The target is the BFD-like [2Fe-2S]-binding domain-containing protein from a Deltaproteobacteria bacterium.

Target sequence: MAHQLSPCSAPTPQAELGSHASDREEMPSSPPGDADSPRLICRCLGVSSLRIAEAIRAQGLTQVAEIQQALQAGTGCYTCHPEIEELLAEARGEPISAQLRSQNRALCQSETQRQIEGALYGGIVPKLPAGSRVEIIWVEGLQLELQVTPELEAELRALITDKLRKVVCPDLEVVFRRSPSR

Starting binder: GISRKNILKIIKIYIKKINKLLKKINQLEFDEEDEIHRKYKKRAGRTKERLEKIRKIFIEKPGEISYSELVSFAETYNDLLTDYFIIKYALED

Predicted complex (target, then binder):
Amino acid sequence: MAHQLSPCSAPTPQAELGSHASDREEMPSSPPGDADSPRLICRCLGVSSLRIAEAIRAQGLTQVAEIQQALQAGTGCYTCHPEIEELLAEARGEPISAQLRSQNRALCQSETQRQIEGALYGGIVPKLPAGSRVEIIWVEGLQLELQVTPELEAELRALITDKLRKVVCPDLEVVFRRSPSR
Amino acid sequence: GISRKNILKIIKIYIKKINKLLKKINQLEFDEEDEIHRKYKKRAGRTKERLEKIRKIFIEKPGEISYSELVSFAETYNDLLTDYFIIKYALED
Repeated sequence: MAHQLSPCSAPTPQAELGSHASDREEMPSSPPGDADSPRLICRCLGVSSLRIAEAIRAQGLTQVAEIQQALQAGTGCYTCHPEIEELLAEARGEPISAQLRSQNRALCQSETQRQIEGALYGGIVPKLPAGSRVEIIWVEGLQLELQVTPELEAELRALITDKLRKVVCPDLEVVFRRSPSR
Repeated sequence: GISRKNILKIIKIYIKKINKLLKKINQLEFDEEDEIHRKYKKRAGRTKERLEKIRKIFIEKPGEISYSELVSFAETYNDLLTDYFIIKYALED
């Protein structure tokens, strides 16, 4: 059983465990060792790590408060402050604990999935044709794979993508799983 | 395993998370003339009651909470967070 303590984030006792079947069913095989993939940092305002990192670089920002003012980020829920501090530390070239980084990524992924679930079930599914079902296949960073049953026309898939980008994050990429040919 | 001191530290963090989520739920605005909004207002009330119940247990009996109970409460908190988002986005669209 993994201990999921994150001192600045709101730790979940089973964050990496994900006893709700998160233990490998939700996580695709991802290449390790990349620079951090883009991810959602300020979930209240839909601000991604891409936007924060660019603002830090372009404006020479050094403190969380400056990022909040420049991007209007982190004013609603405070849960993104430790992740913003991590981005600032990376910009300064400071070492980051691999354990803390892993814990922050798991928490970020879990909370992003919760918000996407809310947008889907609260704002999207009720407006789909009767009988439509939408499932999240996986979420990683700003990438989301959905399965919709029955399969939707391309125009309706584009509308779902546009809505998710509007209410969750404009940098979100959505892929729709096809029915297996077998 | 997990020490009592670490369990109490996690409990304090969850009290903060619950307080923030309750504040967000209280900020939701419902149109009483809209039947769908009235339905979601009832759902929000139940979500709020469940959060308040967990918070009450955390405040009044933190020393009696086992690690497995804490995990169960954290899972319930996550479900209630999802429920908040469902309500939020249903009201906005």

Every structure here is computed, and every gain, loss or tie is an estimate rather than a measurement.

## Trial 1

Problem: The starting binder is the first parent, the design to beat. What does p.Ala90Asn do in its helix 3?

Solution: Computed binding goes down sharply. Ala90 rests against target Gly122, and with Asn no reliable pose emerges. Glycine lets a neighbouring helix come very close, probably leaving little room for a larger side chain.

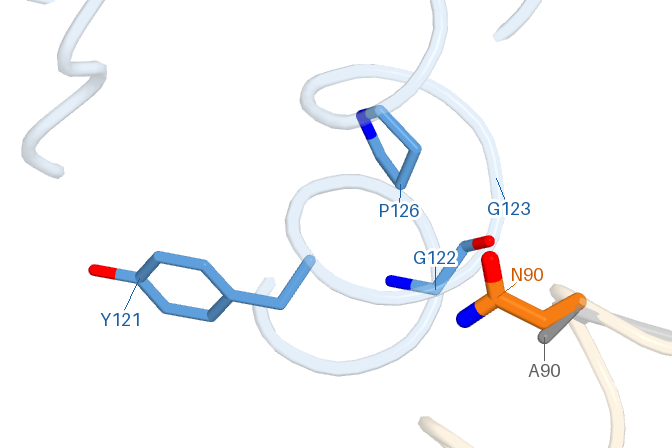
p.Ala90Asn overlaid on the parent's pose near target Gly122, with the old side chain gray, the new one orange and target residues blue. Each close-up shows one of several predicted models, with close polar atoms joined by dashes; the text follows the consensus of the predictions, so the two can differ.

## Trial 2

Problem: How do p.Phe73His and p.Ala74Val fare together in helix 3?

Solution: Computed binding goes up, making this the parent. Neither residue at 73 contacts the target steadily. Ala74 lay against target Pro13, whereas Val74 grazes Pro11. The binder repositions and its Asp79 gains a salt bridge to target Arg114. Neither mutation can be credited alone.

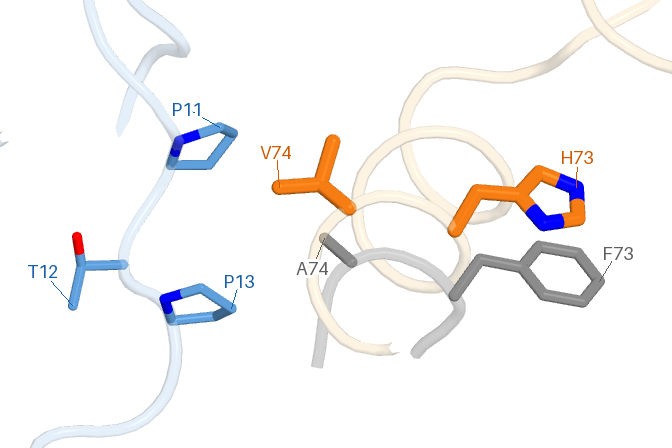
p.Phe73His and p.Ala74Val near target Pro11 and Pro13.

## Trial 3

Problem: Helix 1 receives p.Lys24Arg, which keeps the positive charge. Does it matter?

Solution: Computed binding goes down, so the parent stays. Lys24 brushed target Cys44 and Gly76. In a shifted pose, Arg24 meets target Cys77 and binder Lys20 meets target Thr79. These contacts do not explain the loss.

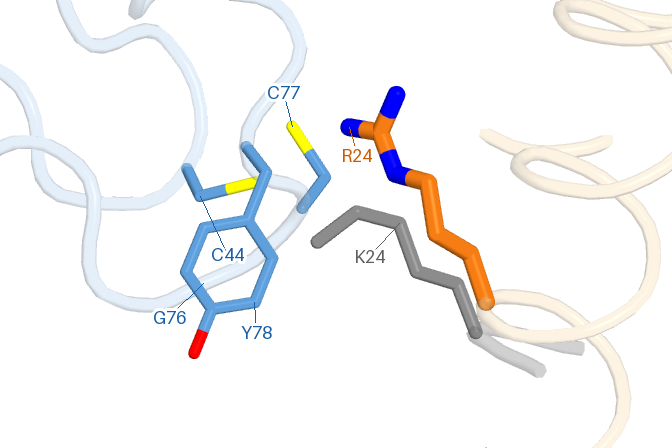
p.Lys24Arg near target Cys44, Gly76 and Cys77.

## Trial 4

Problem: What follows from combining p.Ile2Phe, p.Ile13Thr, p.Glu75Phe and p.Glu92Ser?

Solution: Computed binding goes far down, with no dependable pose. Of the old residues, only Glu92, in helix 3, touched the target consistently, and only lightly, at Lys127 and Val167. No single culprit can be identified.

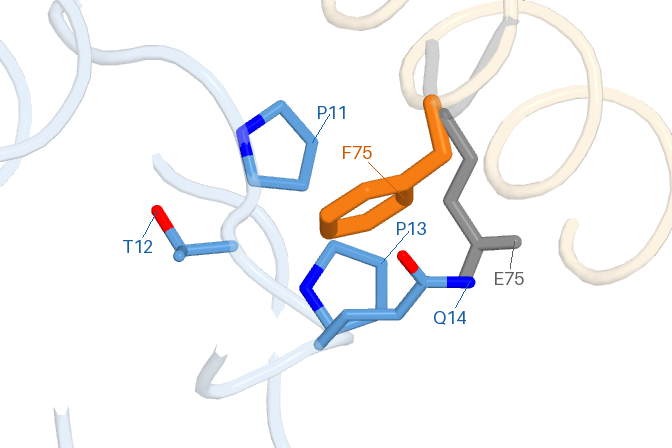
p.Glu75Phe overlaid on the parent's pose near target Pro11 to Gln14.

## Trial 5

Problem: How does the hydrophobic mutation p.Ala90Ile fare?

Solution: Computed binding goes down steeply. Ala90's fit against target Gly122 gives way to an uncertain pose. Polar Asn and nonpolar Ile both lose here, suggesting that size matters more than polarity.

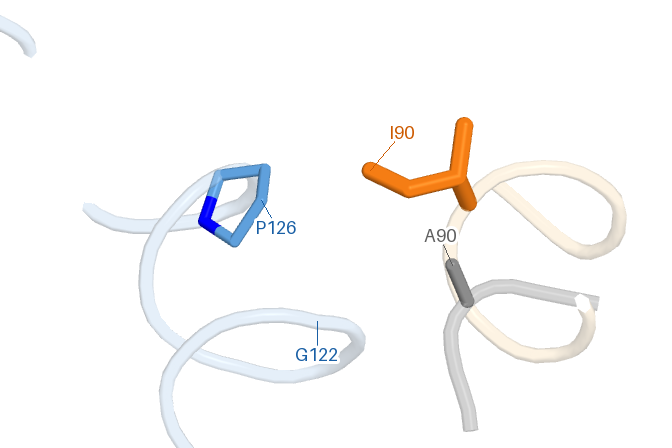
p.Ala90Ile near target Gly122 and Pro126.

## Trial 6

Problem: What happens when p.Asn78Glu adds a negative charge to helix 3?

Solution: Computed binding goes up, and the variant becomes the parent. Asn78 hydrogen-bonded to the backbone of target Pro11. Glu78 instead lies against target Pro7 and forms a salt bridge with Arg114. That charge pairing plausibly outweighs binder Lys20 losing contact with target Tyr78 as the pose moves.

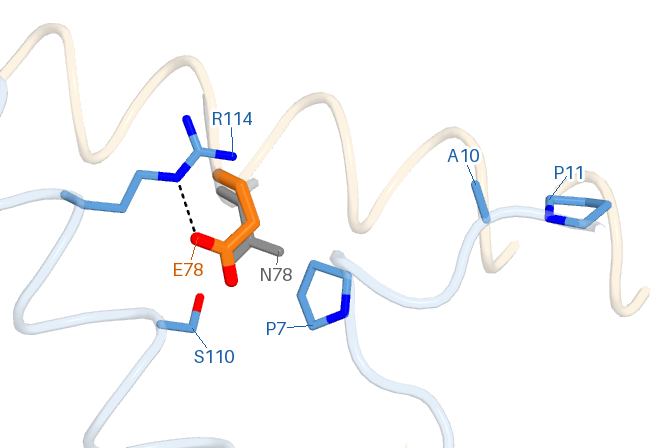
p.Asn78Glu near target Pro7, Pro11 and Arg114.

## Trial 7

Problem: What is the effect of p.Ile10Thr in helix 1 with p.Phe85Ser in helix 3?

Solution: Down goes computed binding, by a wide margin, and no trustworthy pose remains. Ile10 covered target Leu5, and Phe85 lay across target Arg114 and Gln115. Both replacements give up nonpolar surface, so either could be responsible.

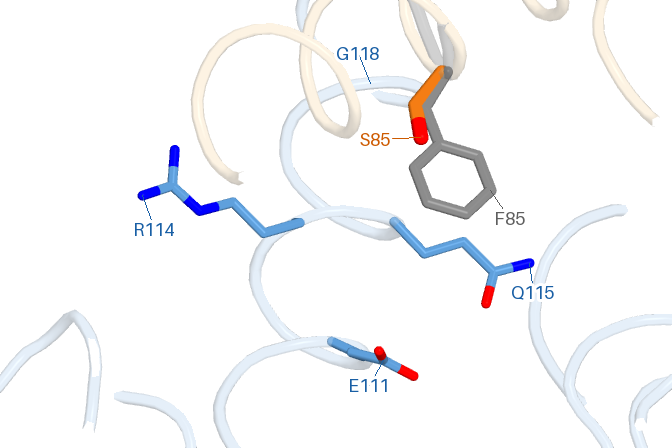
p.Phe85Ser overlaid on the parent's pose near target Arg114 and Gln115.

## Trial 8

Problem: What does p.Lys24Arg do in the parent carrying Glu78?

Solution: Computed binding goes down heavily. Lys24 skimmed target Cys44, while Arg24 finds no steady partner in the altered pose. So faint a lost contact hardly accounts for the drop.

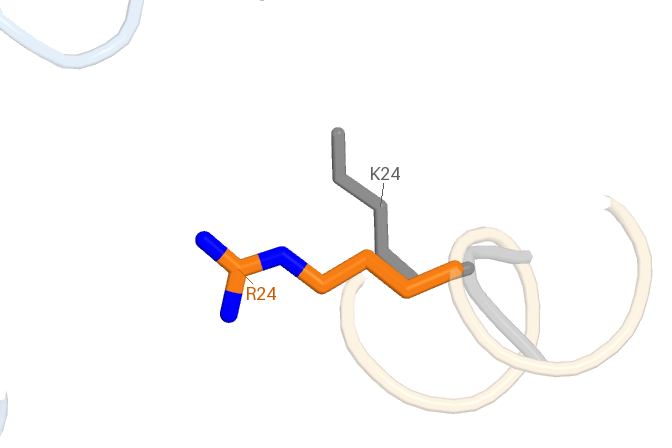
p.Lys24Arg, with the old binder overlaid on the new pose and no target residue near enough to draw.

## Trial 9

Problem: How does helix 3 respond to p.Val74Ala, p.Glu78Gln, p.Phe85Leu and p.Ile86Glu?

Solution: Computed binding goes a long way down, and the pose is unresolved. Val74 and Glu78 met target Pro7, Glu78 paired with Arg114, Phe85 covered Arg114 and Gln115, and Ile86 sat on Gly118, Tyr121 and Gly122. Smaller side chains and altered charges could each contribute.

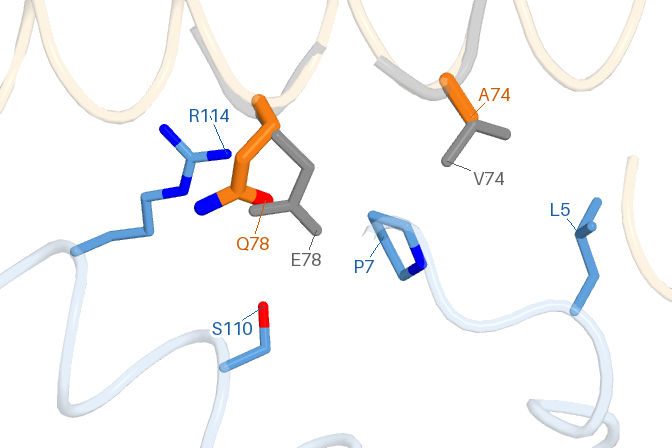
p.Val74Ala and p.Glu78Gln overlaid on the parent's pose near target Pro7 and Arg114.

## Trial 10

Problem: What comes of p.Tyr67Ile, p.Glu75Leu, p.Thr82Leu and p.Ile86Tyr, all in helix 3?

Solution: Computed binding goes down greatly, without a credible pose. Tyr67 and Glu75 had no steady target partners. Leu cannot reproduce Thr82's hydrogen bonds to target Arg114 and Glu117, and Tyr may crowd Ile86's place beside target Gly118 and Gly122. Neither explanation is tested separately.

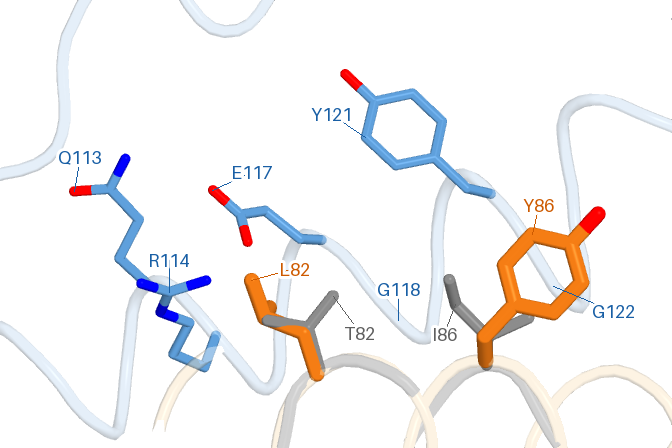
p.Thr82Leu and p.Ile86Tyr overlaid on the parent's pose near target Arg114, Glu117 and Tyr121.

## Trial 11

Problem: Does removing a hydroxyl through p.Tyr67Phe make a difference?

Solution: Computed binding stays about level, and the parent is kept. The pose moves, but neither ring contacts the target steadily, so the hydroxyl appears dispensable.

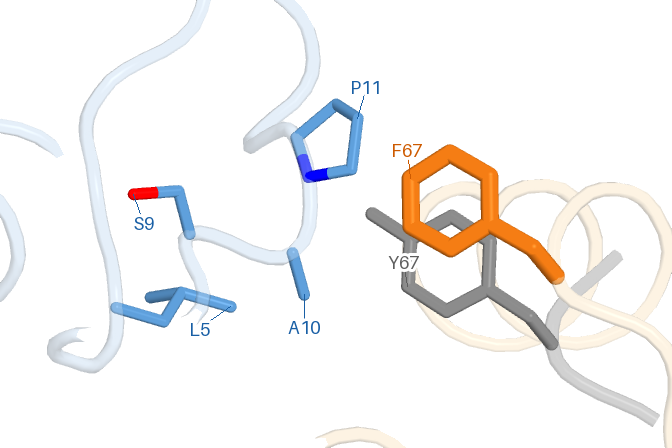
p.Tyr67Phe near target Leu5, Ser9 and Pro11.

## Trial 12

Problem: What does p.Glu75Tyr do on its own?

Solution: It sends computed binding far down, leaving the pose in doubt. Glu75 had no steady target contact, so the contacts offer no explanation.

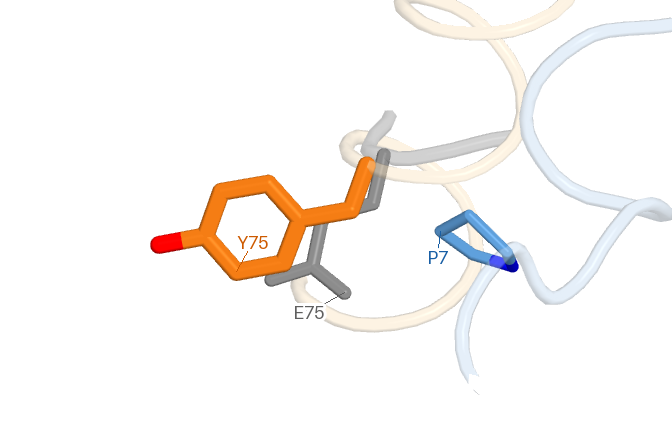
p.Glu75Tyr near target Pro7.

## Trial 13

Problem: How does p.Ile86Asp affect the design?

Solution: Computed binding goes down drastically, with no reliable placement. Ile86 filled the surface formed by target Gly118, Tyr121 and Gly122. Short, charged Asp is probably costly to strip of water against this uncharged patch.

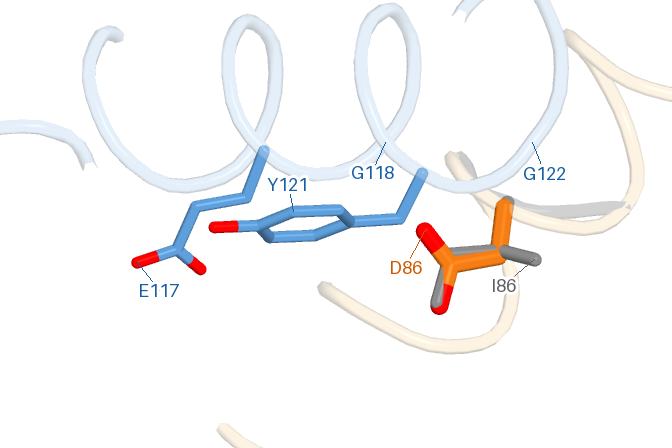
p.Ile86Asp overlaid on the parent's pose near target Gly118, Tyr121 and Gly122.

## Trial 14

Problem: What happens when p.Phe85Trp enlarges an aromatic side chain?

Solution: Computed binding goes far down. Trp85 keeps Phe85's contacts with target Arg114 and Gln115 and also reaches Arg43, but the binder moves. The larger ring may disturb the overall fit despite touching more of the target.

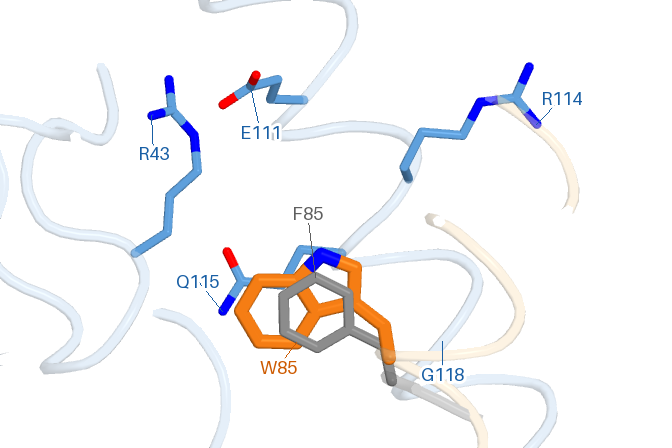
p.Phe85Trp near target Arg43, Arg114 and Gln115.

## Trial 15

Problem: How do p.Ile13Val, p.Tyr67Ser, p.Glu78Gln and p.Ala90Leu fare together?

Solution: Computed binding goes down severely, and no pose is convincing. Ile13 touched target Ala2 and His3, while Tyr67 had no steady partner. Gln78 lacks the charge that paired with target Arg114, and Leu90 adds bulk facing target Gly122. Both are suspects, but neither is isolated.

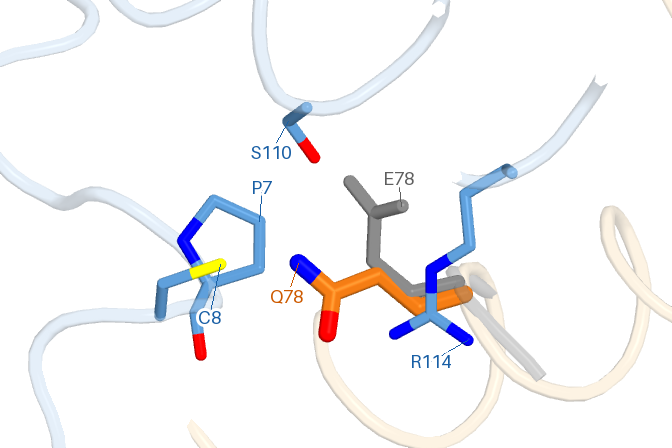
p.Glu78Gln overlaid on the parent's pose near target Pro7 and Arg114.

## Trial 16

Problem: What does p.Asp79Ser do in helix 3?

Solution: Computed binding goes up, giving a new parent. Asp79 formed a salt bridge with target Arg114, whereas Ser79 has no steady contact. Binder Thr82 also loses its hydrogen bond to Arg114 as the pose adjusts. The contacts do not explain the gain, though with Glu78 next door, Asp79's charge may have been redundant.

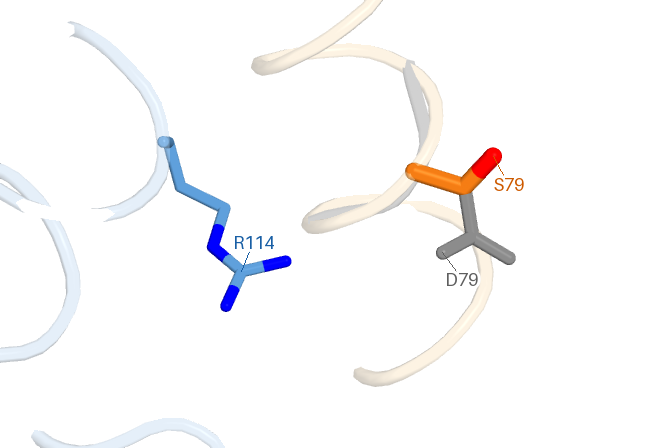
p.Asp79Ser near target Arg114.

## Trial 17

Problem: What is the result of pairing p.Ile86Arg with p.Ala90Tyr?

Solution: Computed binding goes down substantially. Arg86 keeps target Tyr121 but loses Ile86's contacts with Gly118 and Gly122. Tyr90 still meets Gly122, in a displaced pose. Together, the larger side chains may hold the helices apart.

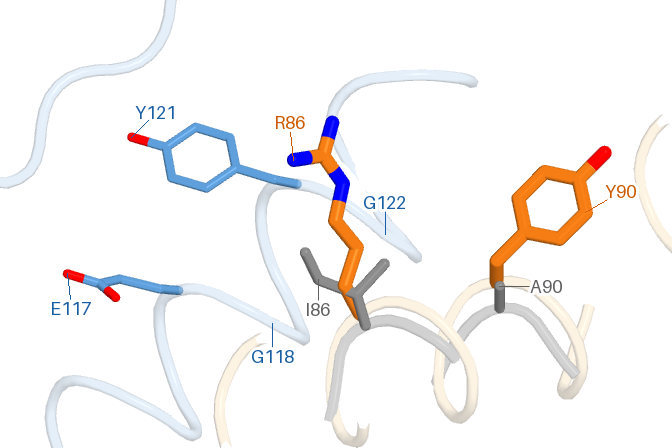
p.Ile86Arg and p.Ala90Tyr near target Gly118, Tyr121 and Gly122.

## Trial 18

Problem: How do p.Asn6Glu, p.Tyr14Phe, p.Lys17Glu and p.Lys24Arg fare together in helix 1?

Solution: Computed binding goes up, and all four are kept. Position 6 has no steady contact before or after. Tyr14 skimmed target Ser9 to Pro11, while Phe14 settles on Cys8. Lys17's salt bridge to target Glu111 disappears, and Glu17 lies against Leu107, near Glu111's like charge.

Arg24, replacing a lysine that grazed target Cys44, now pairs with Glu111 and hydrogen-bonds to Thr79, though it approaches positive Arg43. In the new pose, binder Ile13 meets target Leu107 and binder Lys23 hydrogen-bonds to the backbone of target Cys77. Arg24 lost ground alone, so it may suit only this context, and no mutation earns individual credit.

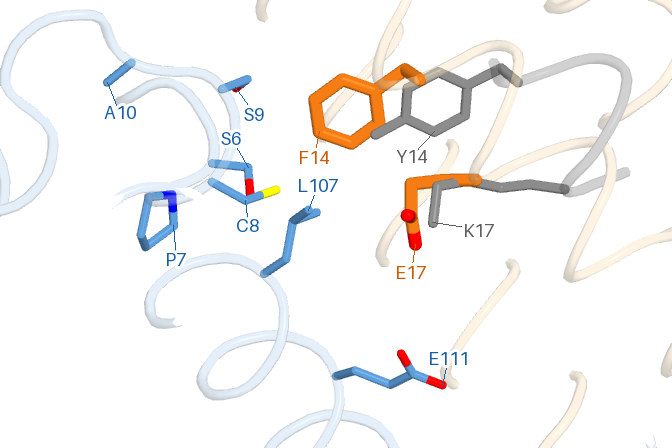
p.Tyr14Phe and p.Lys17Glu near target Cys8, Leu107 and Glu111.

## What the target wants

The best design comes from trial 18, with computed binding far above the start. It carries p.Asn6Glu, p.Tyr14Phe, p.Lys17Glu, p.Lys24Arg, p.Phe73His, p.Ala74Val, p.Asn78Glu and p.Asp79Ser.

Final binder: GISRKEILKIIKIFIKEINKLLKRINQLEFDEEDEIHRKYKKRAGRTKERLEKIRKIFIEKPGEISYSELVSHVETYESLLTDYFIIKYALED

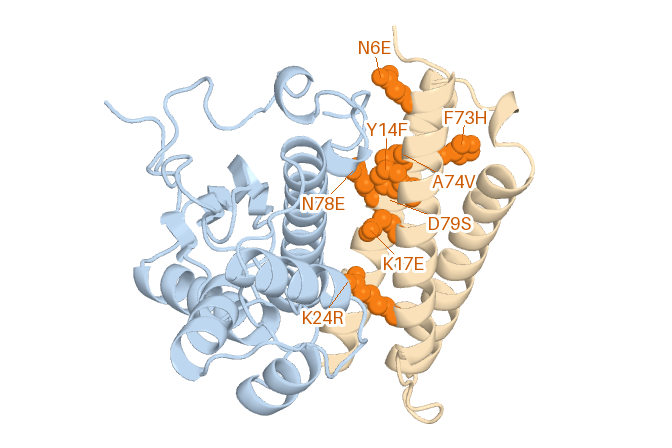
The final complex, with the target pale blue, the binder pale orange and side chains that differ from the start as orange spheres.

The predictions favor a close fit of binder helix 3 against the target helix running through Arg114 and Gly122. That means Phe85 across target Arg114 and Gln115, nonpolar Ile86 against Gly118 and Tyr121, and small Ala90 facing Gly122. Three contacts never tested in isolation also persist: Thr82 hydrogen-bonds to target Glu117, Tyr89 joins Gln115 and Val167, and Asp93 pairs with Lys163.

They also favor Glu at binder position 78, which finally hydrogen-bonds to target Ser6 and Ser110, and Ser over Asp at 79. Helix 1 offers nonpolar Ile13 and Phe14 to target Leu107 and Cys8, and positive Lys20 and Arg24 to Glu111, an arrangement supported only as a whole.

The predictions argue against bulk at binder position 90, charge at 86, Trp at 85, Tyr at 75 and Arg24 introduced alone.